# A nanobody against an alanine racemase C-terminal domain protein

The target is a Bacteroidota protein containing an alanine racemase C-terminal domain; the sequence may cover just one domain.

Target: MLQRPSVIATVRIGYADGYPRQLGNGIGHMWLHGQTAPVVGNVCMDMTMLDVTDLPAVQPGDGVEVFGDHISIQQVASWCHTITYEIMTGISQRVKRVYVEAE

Starting nanobody: QVQLVESGGGLVQAGGSLRLSCAASGSSFSTNAMGWYRQAPGKERELVAAIDDLGGTEYADSVKGRFTISRDNAKNTVYLQMNSLKPEDTAVYYCNFKALTKRYGDYYIDEYWGKGTPVTVSS

Backbone model:
């Protein structure tokens, strides 16, 4: 199968931080550089991978929005087929800032 | 700071009904959700019902078909209509309020609890 070259970014948020496991394999998306990037692979305990192939300027240290102004928490709940109450229950009181990792 | 005031608890015979109310006072929030928990003596606190700001609801299996959660956003109030009550429903019922807020560039899940309203269902 012919595939385009992929650029993968790792971000330090996983299901231990309250990011739902259901969002793996392209279901969840995060926001950076003015557009969304899909989650690829499984949501791991402490990290998640994004396909940033269509975002060629992504660099380590770039901020990533998991939810907020562009990806609403209601959208996250919808991807999980649940209500926002459930999503909020799984998240720490201070929502973790997320950045693209080196490598 | 948000304050939660619960009402509507009391003593009722099995098969009866009660309506709990929880009024939230304080700042408006852009995204919020409300829920009811209960805690019987010797048991852990358990979620009974929850409702989000878009009207989505969830219920514990033990109360489905008997309890209905609703909200009046204008009054910032959540209700729990409890029908066909059983002695097993005897507990202190607590209102819970969760809000997503943005402070200093960070997002927070602020959580508030009521003091509880006792419900006793006699056989």
């Amino acid at each position: 199968m012919l595939q385009r070259p992929s650029v993968i970014a790792t971000v330090r948020i996983g299901y231990a931080d309250g990011y739902p496991r259901q969002l793996g394999n392209g279901i969840g998306h995060m926001w950076l550089h003015g557009q969304t990037a899909p989650v690829v692979g499984n949501v791991c305990m402490d990290m998640t991978m994004l396909d940033v192939t269509d975002l060629p300027a992504v660099q380590p240290g770039d901020g990533v929005e998991v939810f907020g102004d562009h990806i609403s928490i209601q959208q996250v709940a919808s991807w999980c087929h649940t209500i926002t109450y459930e999503i909020m229950t799984g998240i720490s009181q201070r929502v973790k800032r997320v950045y693209v990792e080196a490598e | 700071q948000v304050q939660l005031v619960e009402s509507g608890g009391g003593l009722v015979q099995a098969g009866g009904s009660l309506r709990l109310s929880c009024a939230a006072s304080g700042s408006s929030f852009s995204t919020n959700a409300m829920g009811w928990y209960r805690q019987a003596p010797g048991k852990e606190r358990e979620l009974v019902a929850a409702i989000d700001d878009l009207g989505g609801t969830e219920y514990a299996d033990s109360v489905k078909g008997r309890f209905t959660i609703s909200r009046d956003n204008a009054k910032n109030t959540v209700y729990l209509q409890m029908n066909s009550l059983k002695p097993e429903d005897t507990a202190v019922y607590y209102c819970n309020f969760k809000a997503l807020t943005k402070r200093y560039g960070d997002y927070y899940i602020d959580e508030y609890w009521g003091k509880g309203t006792p419900v006793t269902v006699s056989s």

Numbering is sequential along each chain. All structures and outcomes here are computed, and none has been tested experimentally.

The starting binder surrounds the target's helical Tyr85 with Ala33, Tyr37, Ala50, Asn96 and Lys98. Its CDR2 lies against target Gln74 and Thr82 to Thr84. Its CDR3 reaches two target loops, forming salt bridges with Asp69, Arg94 and Arg97 and backbone hydrogen bonds with Gln93 and Val95.

Each variant mutates the incumbent, the best design so far, and is compared with it. Unless replaced, the incumbent carries forward unchanged.

## CDR3 and its neighbors

What do K102N and D106W do together in CDR3?

Prediction: The variant is predicted to bind far worse. Binder Lys102 pairs with target Asp69, and binder Asp106 with target Arg94 and Arg97. Neutral replacements cannot form these salt bridges, a plausible reason why no reliable pose emerges.

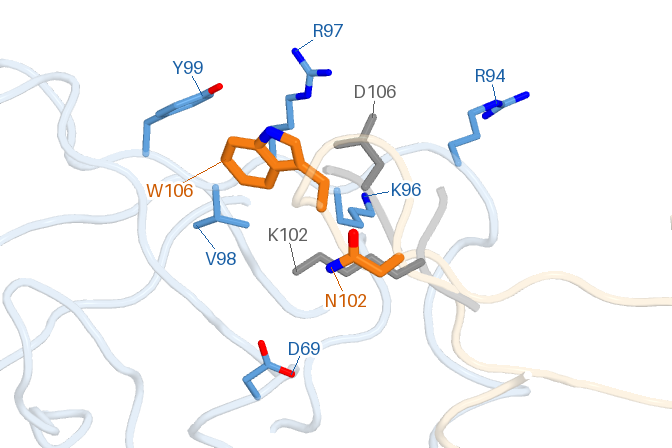
D106W and K102N near target Asp69, Arg94 and Arg97, with old side chains gray, new ones orange and target residues blue. The close-ups each come from a single predicted structure, whose polar contacts are dashed; the discussion ignores those that don't recur across predictions.

How do T31F, E58L and K98Q, one in each CDR, fare?

Prediction: Predicted binding is weaker, and the pose is uncertain. In the incumbent, Thr31 grazes target Gln74 and Met88, Glu58 hydrogen-bonds to target Thr82, and Lys98 lies against target Tyr85, Met88 and Thr89. Added bulk, a lost bond or altered packing could each contribute.

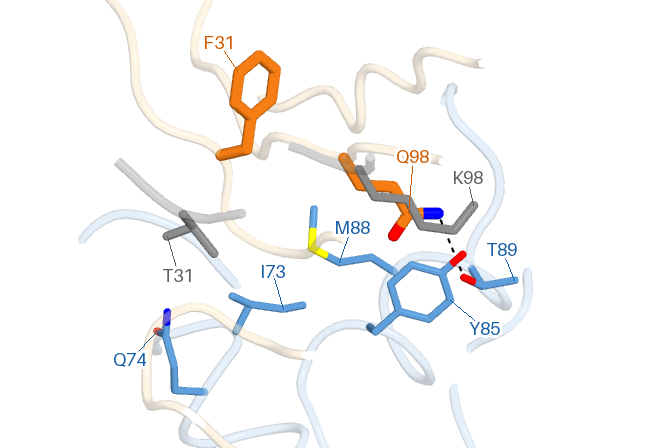
K98Q and T31F with target Ile73, Gln74, Tyr85, Met88 and Thr89.

What follows from K98L, L100G and Y107P?

Prediction: The trio is expected to reduce affinity sharply, and no dependable complex is found. Besides replacing Lys98, it removes the binder's Leu100 side chain from target Phe67 and Ile73. Proline also lacks the backbone NH, which may disrupt binder Tyr107's pairing with target Val95.

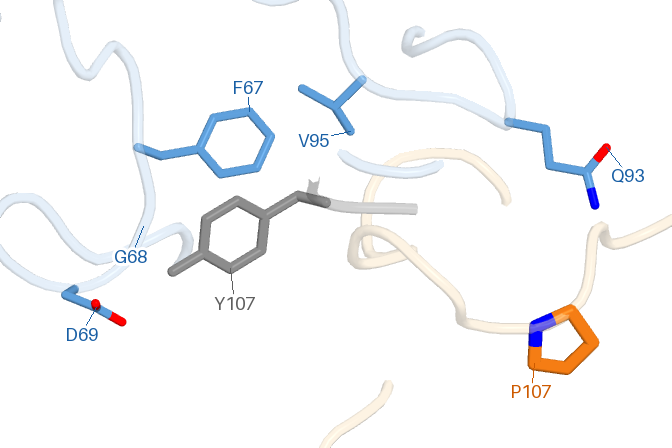
Y107P, laid onto the incumbent's pose, with target Phe67, Gly68, Asp69 and Val95.

What happens with N96G and Y104F?

Prediction: This variant ranks lower and cannot be placed with confidence. Binder Asn96 hydrogen-bonds to target Tyr85, which a glycine has no side chain to do, while binder Tyr104 only brushes target Arg97. The lost bond is the likelier cause, though the pair is not separated.

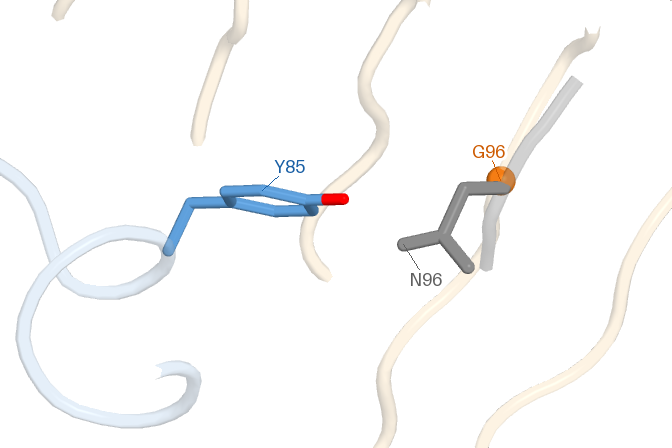
N96G beside target Tyr85.

## Along the target's loops

What does I109H do, late in CDR3?

Prediction: It is predicted to diminish binding. Like isoleucine, the binder's histidine rests on target Met88 and pairs backbones with Gln93. It adds packing on target Ile91 and a hydrogen bond to Met88's backbone, while binder Leu47 reaches target Tyr85. These gains do not explain the decline; perhaps a polar ring suits this greasy patch poorly.

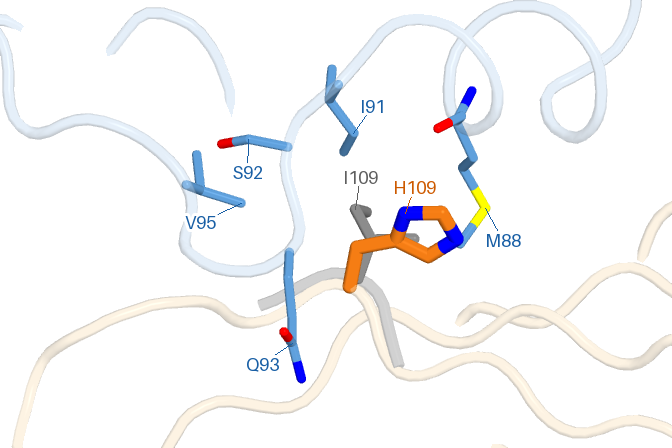
I109H among target Met88, Ile91, Gln93 and Val95.

What about Y107Q?

Prediction: The variant is predicted to bind worse, with no trustworthy pose. Binder Tyr107 covers target Gly68 and Val95, hydrogen-bonds to Asp69 and pairs backbones with Val95. In this background, a flexible glutamine may fail to replace the ring's support.

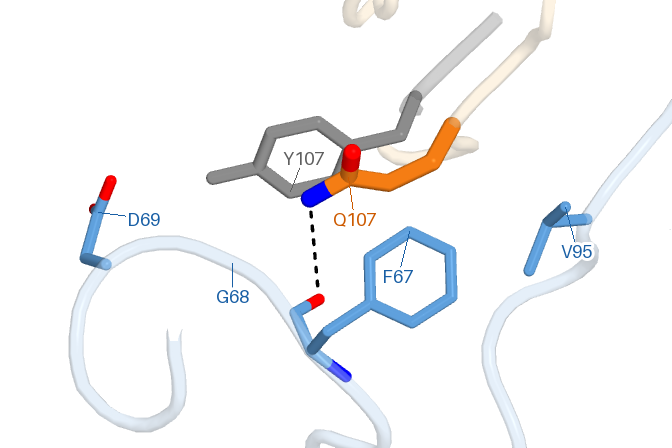
Y107Q with target Phe67, Gly68, Asp69 and Val95.

How does K102R compare?

Prediction: Predicted binding is essentially unchanged, so Lys102 stays. The binder's arginine keeps the salt bridge to target Asp69, suggesting that either positive side chain serves. Binder Glu58 also ceases to sit near target Glu86, with no evident net benefit.

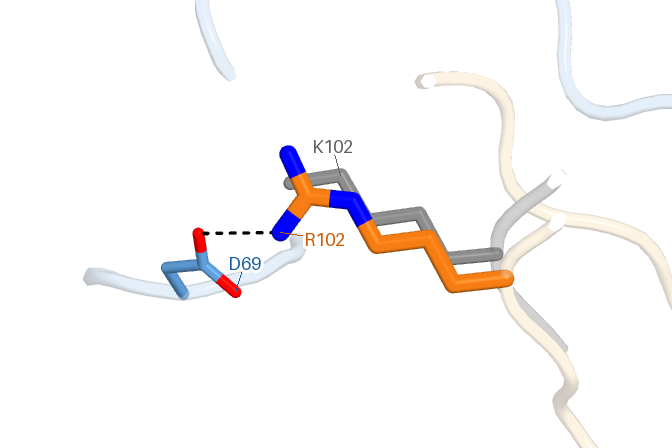
K102R beside target Asp69.

What results from G105S, Y107L and Y108S?

Prediction: They rank far lower, leaving the binding mode unresolved. Binder Gly105 scarcely meets target Arg97, but Tyr107 bonds to target Asp69 and Tyr108 leans on target Arg94. Losing both rings, along with glycine's flexibility, may unsettle this stretch of CDR3.

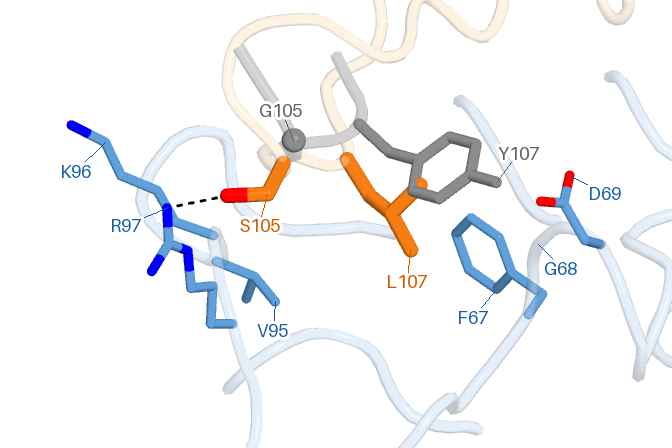
Y107L and G105S near target Phe67, Asp69, Val95 and Arg97.

## Around the Tyr85 helix

What does E58I do in CDR2?

Prediction: It is expected to enhance affinity and becomes the incumbent. The binder's glutamate hydrogen-bonds to target Thr82 and touches Ile83, but sits near the like-charged Glu86. Isoleucine gives up the bond and packs against both Ile83 and Glu86. Better packing with no repulsion probably outweighs that loss.

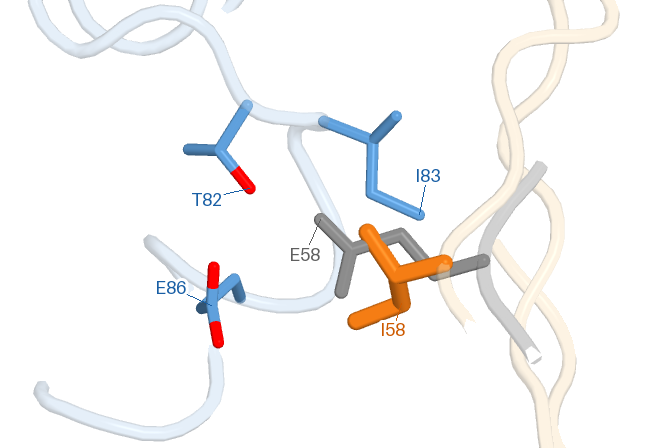
E58I with target Thr82, Ile83 and Glu86.

What comes of D52G, K98S and A99Y?

Prediction: Predicted binding is much weaker, and no convincing pose appears. Binder Asp52 contacts target Ile83 and hydrogen-bonds to Thr84's backbone, while binder Lys98 spans target Tyr85, Met88 and Thr89. Both shrink as binder Ala99, barely reaching target Met88, grows large, so gaps and crowding are both possible.

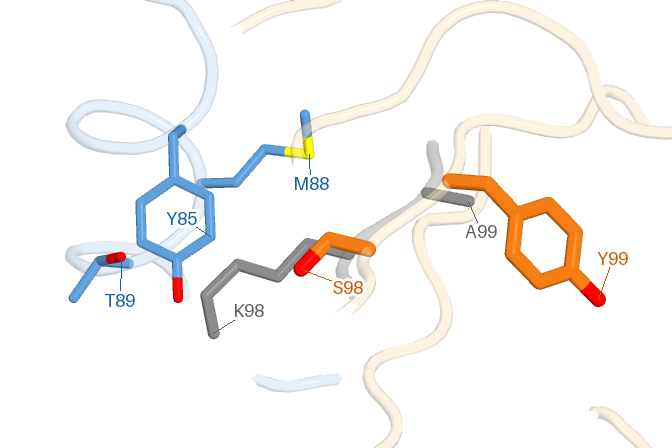
K98S and A99Y, laid onto the incumbent's pose, with target Tyr85, Met88 and Thr89.

How does K98R fare?

Prediction: It is predicted to bind worse. The binder's arginine touches the same target Tyr85, Met88 and Thr89, so the contacts leave the result unexplained. Charge is conserved, which hints that lysine's slimmer shape matters here.

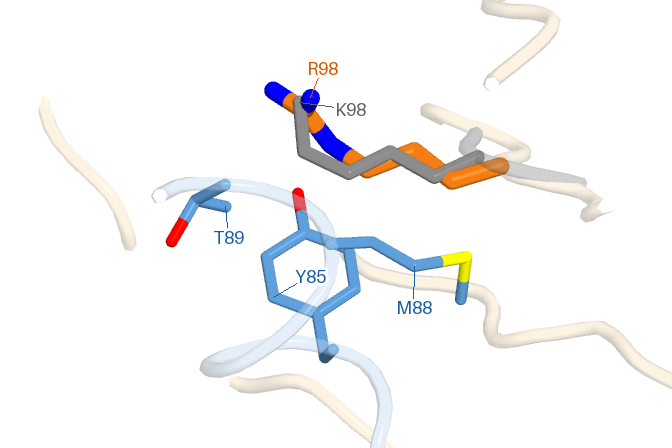
K98R against target Tyr85, Met88 and Thr89.

What is the effect of G35K, I58Y and I109M?

Prediction: The set is predicted to diminish binding greatly, without a settled pose. Binder Gly35 lies at the edge of target Tyr85, where lysine may not fit. The other mutations replace binder isoleucines that pack against target Ile83 and Glu86, and against Met88 and Ile91. The blame cannot be apportioned.

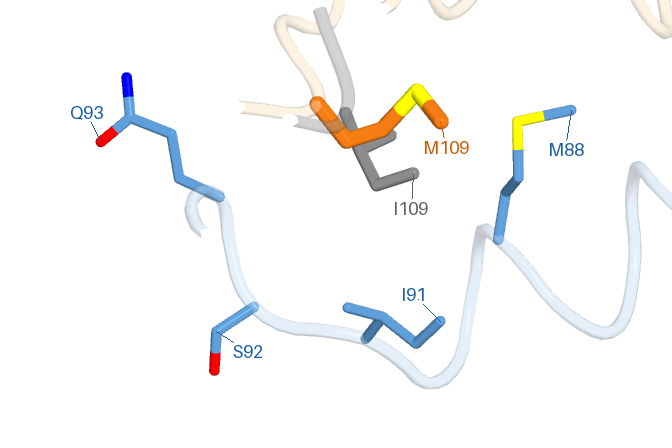
I109M, laid onto the incumbent's pose, with target Met88, Ile91 and Gln93.

What happens with A33F in CDR1?

Prediction: It ranks far lower, and its placement is unreliable. Binder Ala33 already sits against target Tyr85, so a phenyl ring probably intrudes on the space that the tyrosine needs.

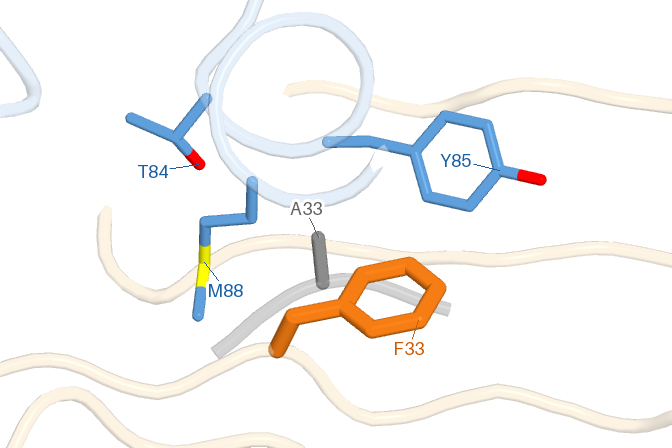
A33F with target Thr84, Tyr85 and Met88.

## The rim and the center of the interface

What do F29Y, T101V and Y104R do?

Prediction: Together they are predicted to boost binding, and all three enter the incumbent. Binder positions 29 and 101 have no persistent target contact before or after, and Arg104 skims target Arg97 just as tyrosine does. The contacts offer no explanation, though an effect on loop shape is conceivable.

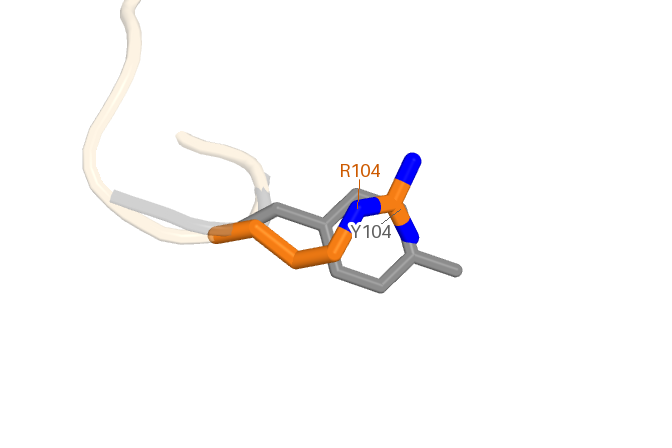
Y104R, with no target residue close enough to be drawn.

How do T31I and K98L fare?

Prediction: The pair is expected to reduce affinity substantially. Binder Ile31 now packs on target Ile73, and Leu98 keeps target Tyr85 and Met88 but loses Thr89. Elsewhere, binder Leu47 and Tyr107 gain packing on target Tyr85 and Asp69, respectively. However, binder Asp106 loses its salt bridge to target Arg94, and Ile109 leaves target Ile91. The mutations may shift CDR3, at a cost that the new packing does not repay.

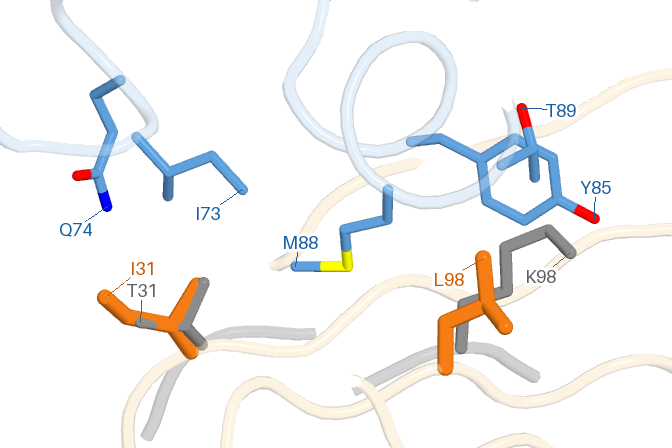
K98L and T31I with target Ile73, Gln74, Tyr85, Met88 and Thr89.

What happens when G35A accompanies Y107Q?

Prediction: The variant is predicted to bind better and becomes the incumbent. Binder Ala35 packs on target Tyr85, which glycine only grazes. Binder Gln107 gives up target Gly68 and Asp69, but packs on Phe67, hydrogen-bonds to its backbone and retains both packing and backbone pairing with Val95. Binder Leu54 and Ile109 gain contact with target Gln74 and Val95, respectively.

Y107Q alone ranks lower in the starting design, so Ala35 may compensate, or the intervening mutations may change what position 107 needs. Neither mutation can be credited alone.

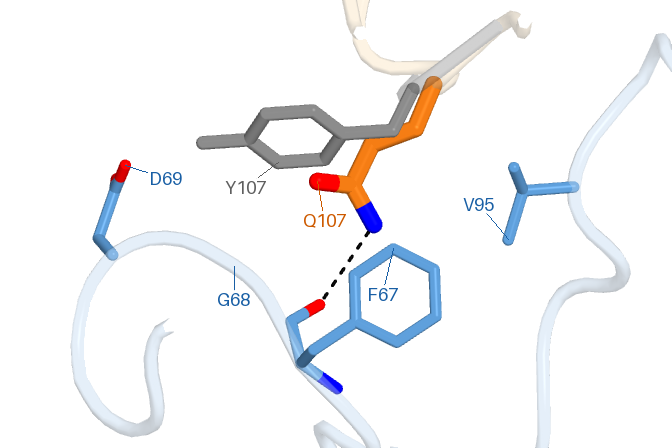
Y107Q with target Phe67, Gly68, Asp69 and Val95.

What follows from A35R and Y108I?

Prediction: Predicted binding is far weaker, with no credible pose. Arginine puts a long, charged side chain where binder Ala35 meets target Tyr85, and isoleucine replaces the binder ring resting on target Arg94. Crowding and lost packing are both plausible.

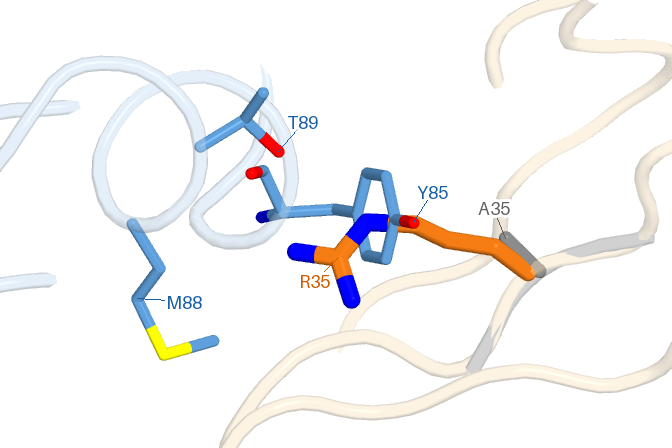
A35R, laid onto the incumbent's pose, with target Tyr85, Met88 and Thr89.

## The whole interface

The best design carries F29Y, G35A, E58I, T101V, Y104R and Y107Q. It is predicted to bind far better than the start, and its modelled interface is confident.

Final nanobody: QVQLVESGGGLVQAGGSLRLSCAASGSSYSTNAMAWYRQAPGKERELVAAIDDLGGTIYADSVKGRFTISRDNAKNTVYLQMNSLKPEDTAVYYCNFKALVKRRGDQYIDEYWGKGTPVTVSS

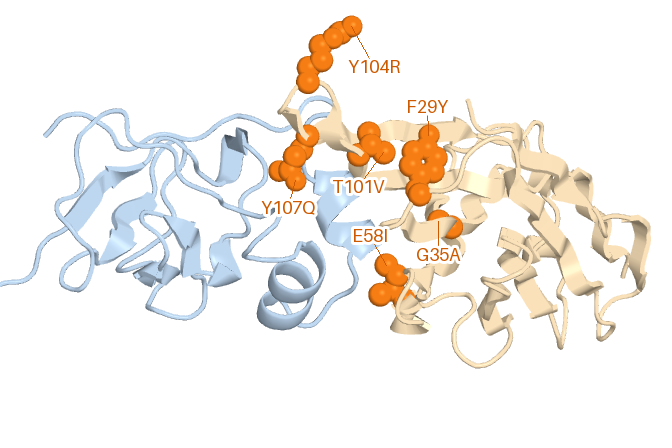
The final complex, with the target pale blue, the binder pale orange and side chains that differ from the start as orange spheres.

The predictions favor a close fit around target Tyr85: small binder residues at 33 and 35, hydrogen bonds from Tyr37 and Asn96, and Lys98 lying across the helix. Beside it, they favor isoleucine over glutamate at binder position 58, facing target Ile83 and Glu86.

In CDR3, the favored designs keep Leu100 on target Phe67 and Ile73, a positive residue at 102 for target Asp69, Asp106 for target Arg94 and Arg97, Tyr108 on target Arg94, and hydrophobic Ile109 on target Met88. Binder positions 107 and 109 pair backbones with target Val95 and Gln93, and whether glutamine suits 107 appears to depend on the rest of the design.

The predictions argue against bulk at binder positions 33 and 35, replacing Lys98, histidine at 109 and removing the salt bridges. Much of that evidence comes from combined mutations, and it is most direct for A33F, K98R and I109H.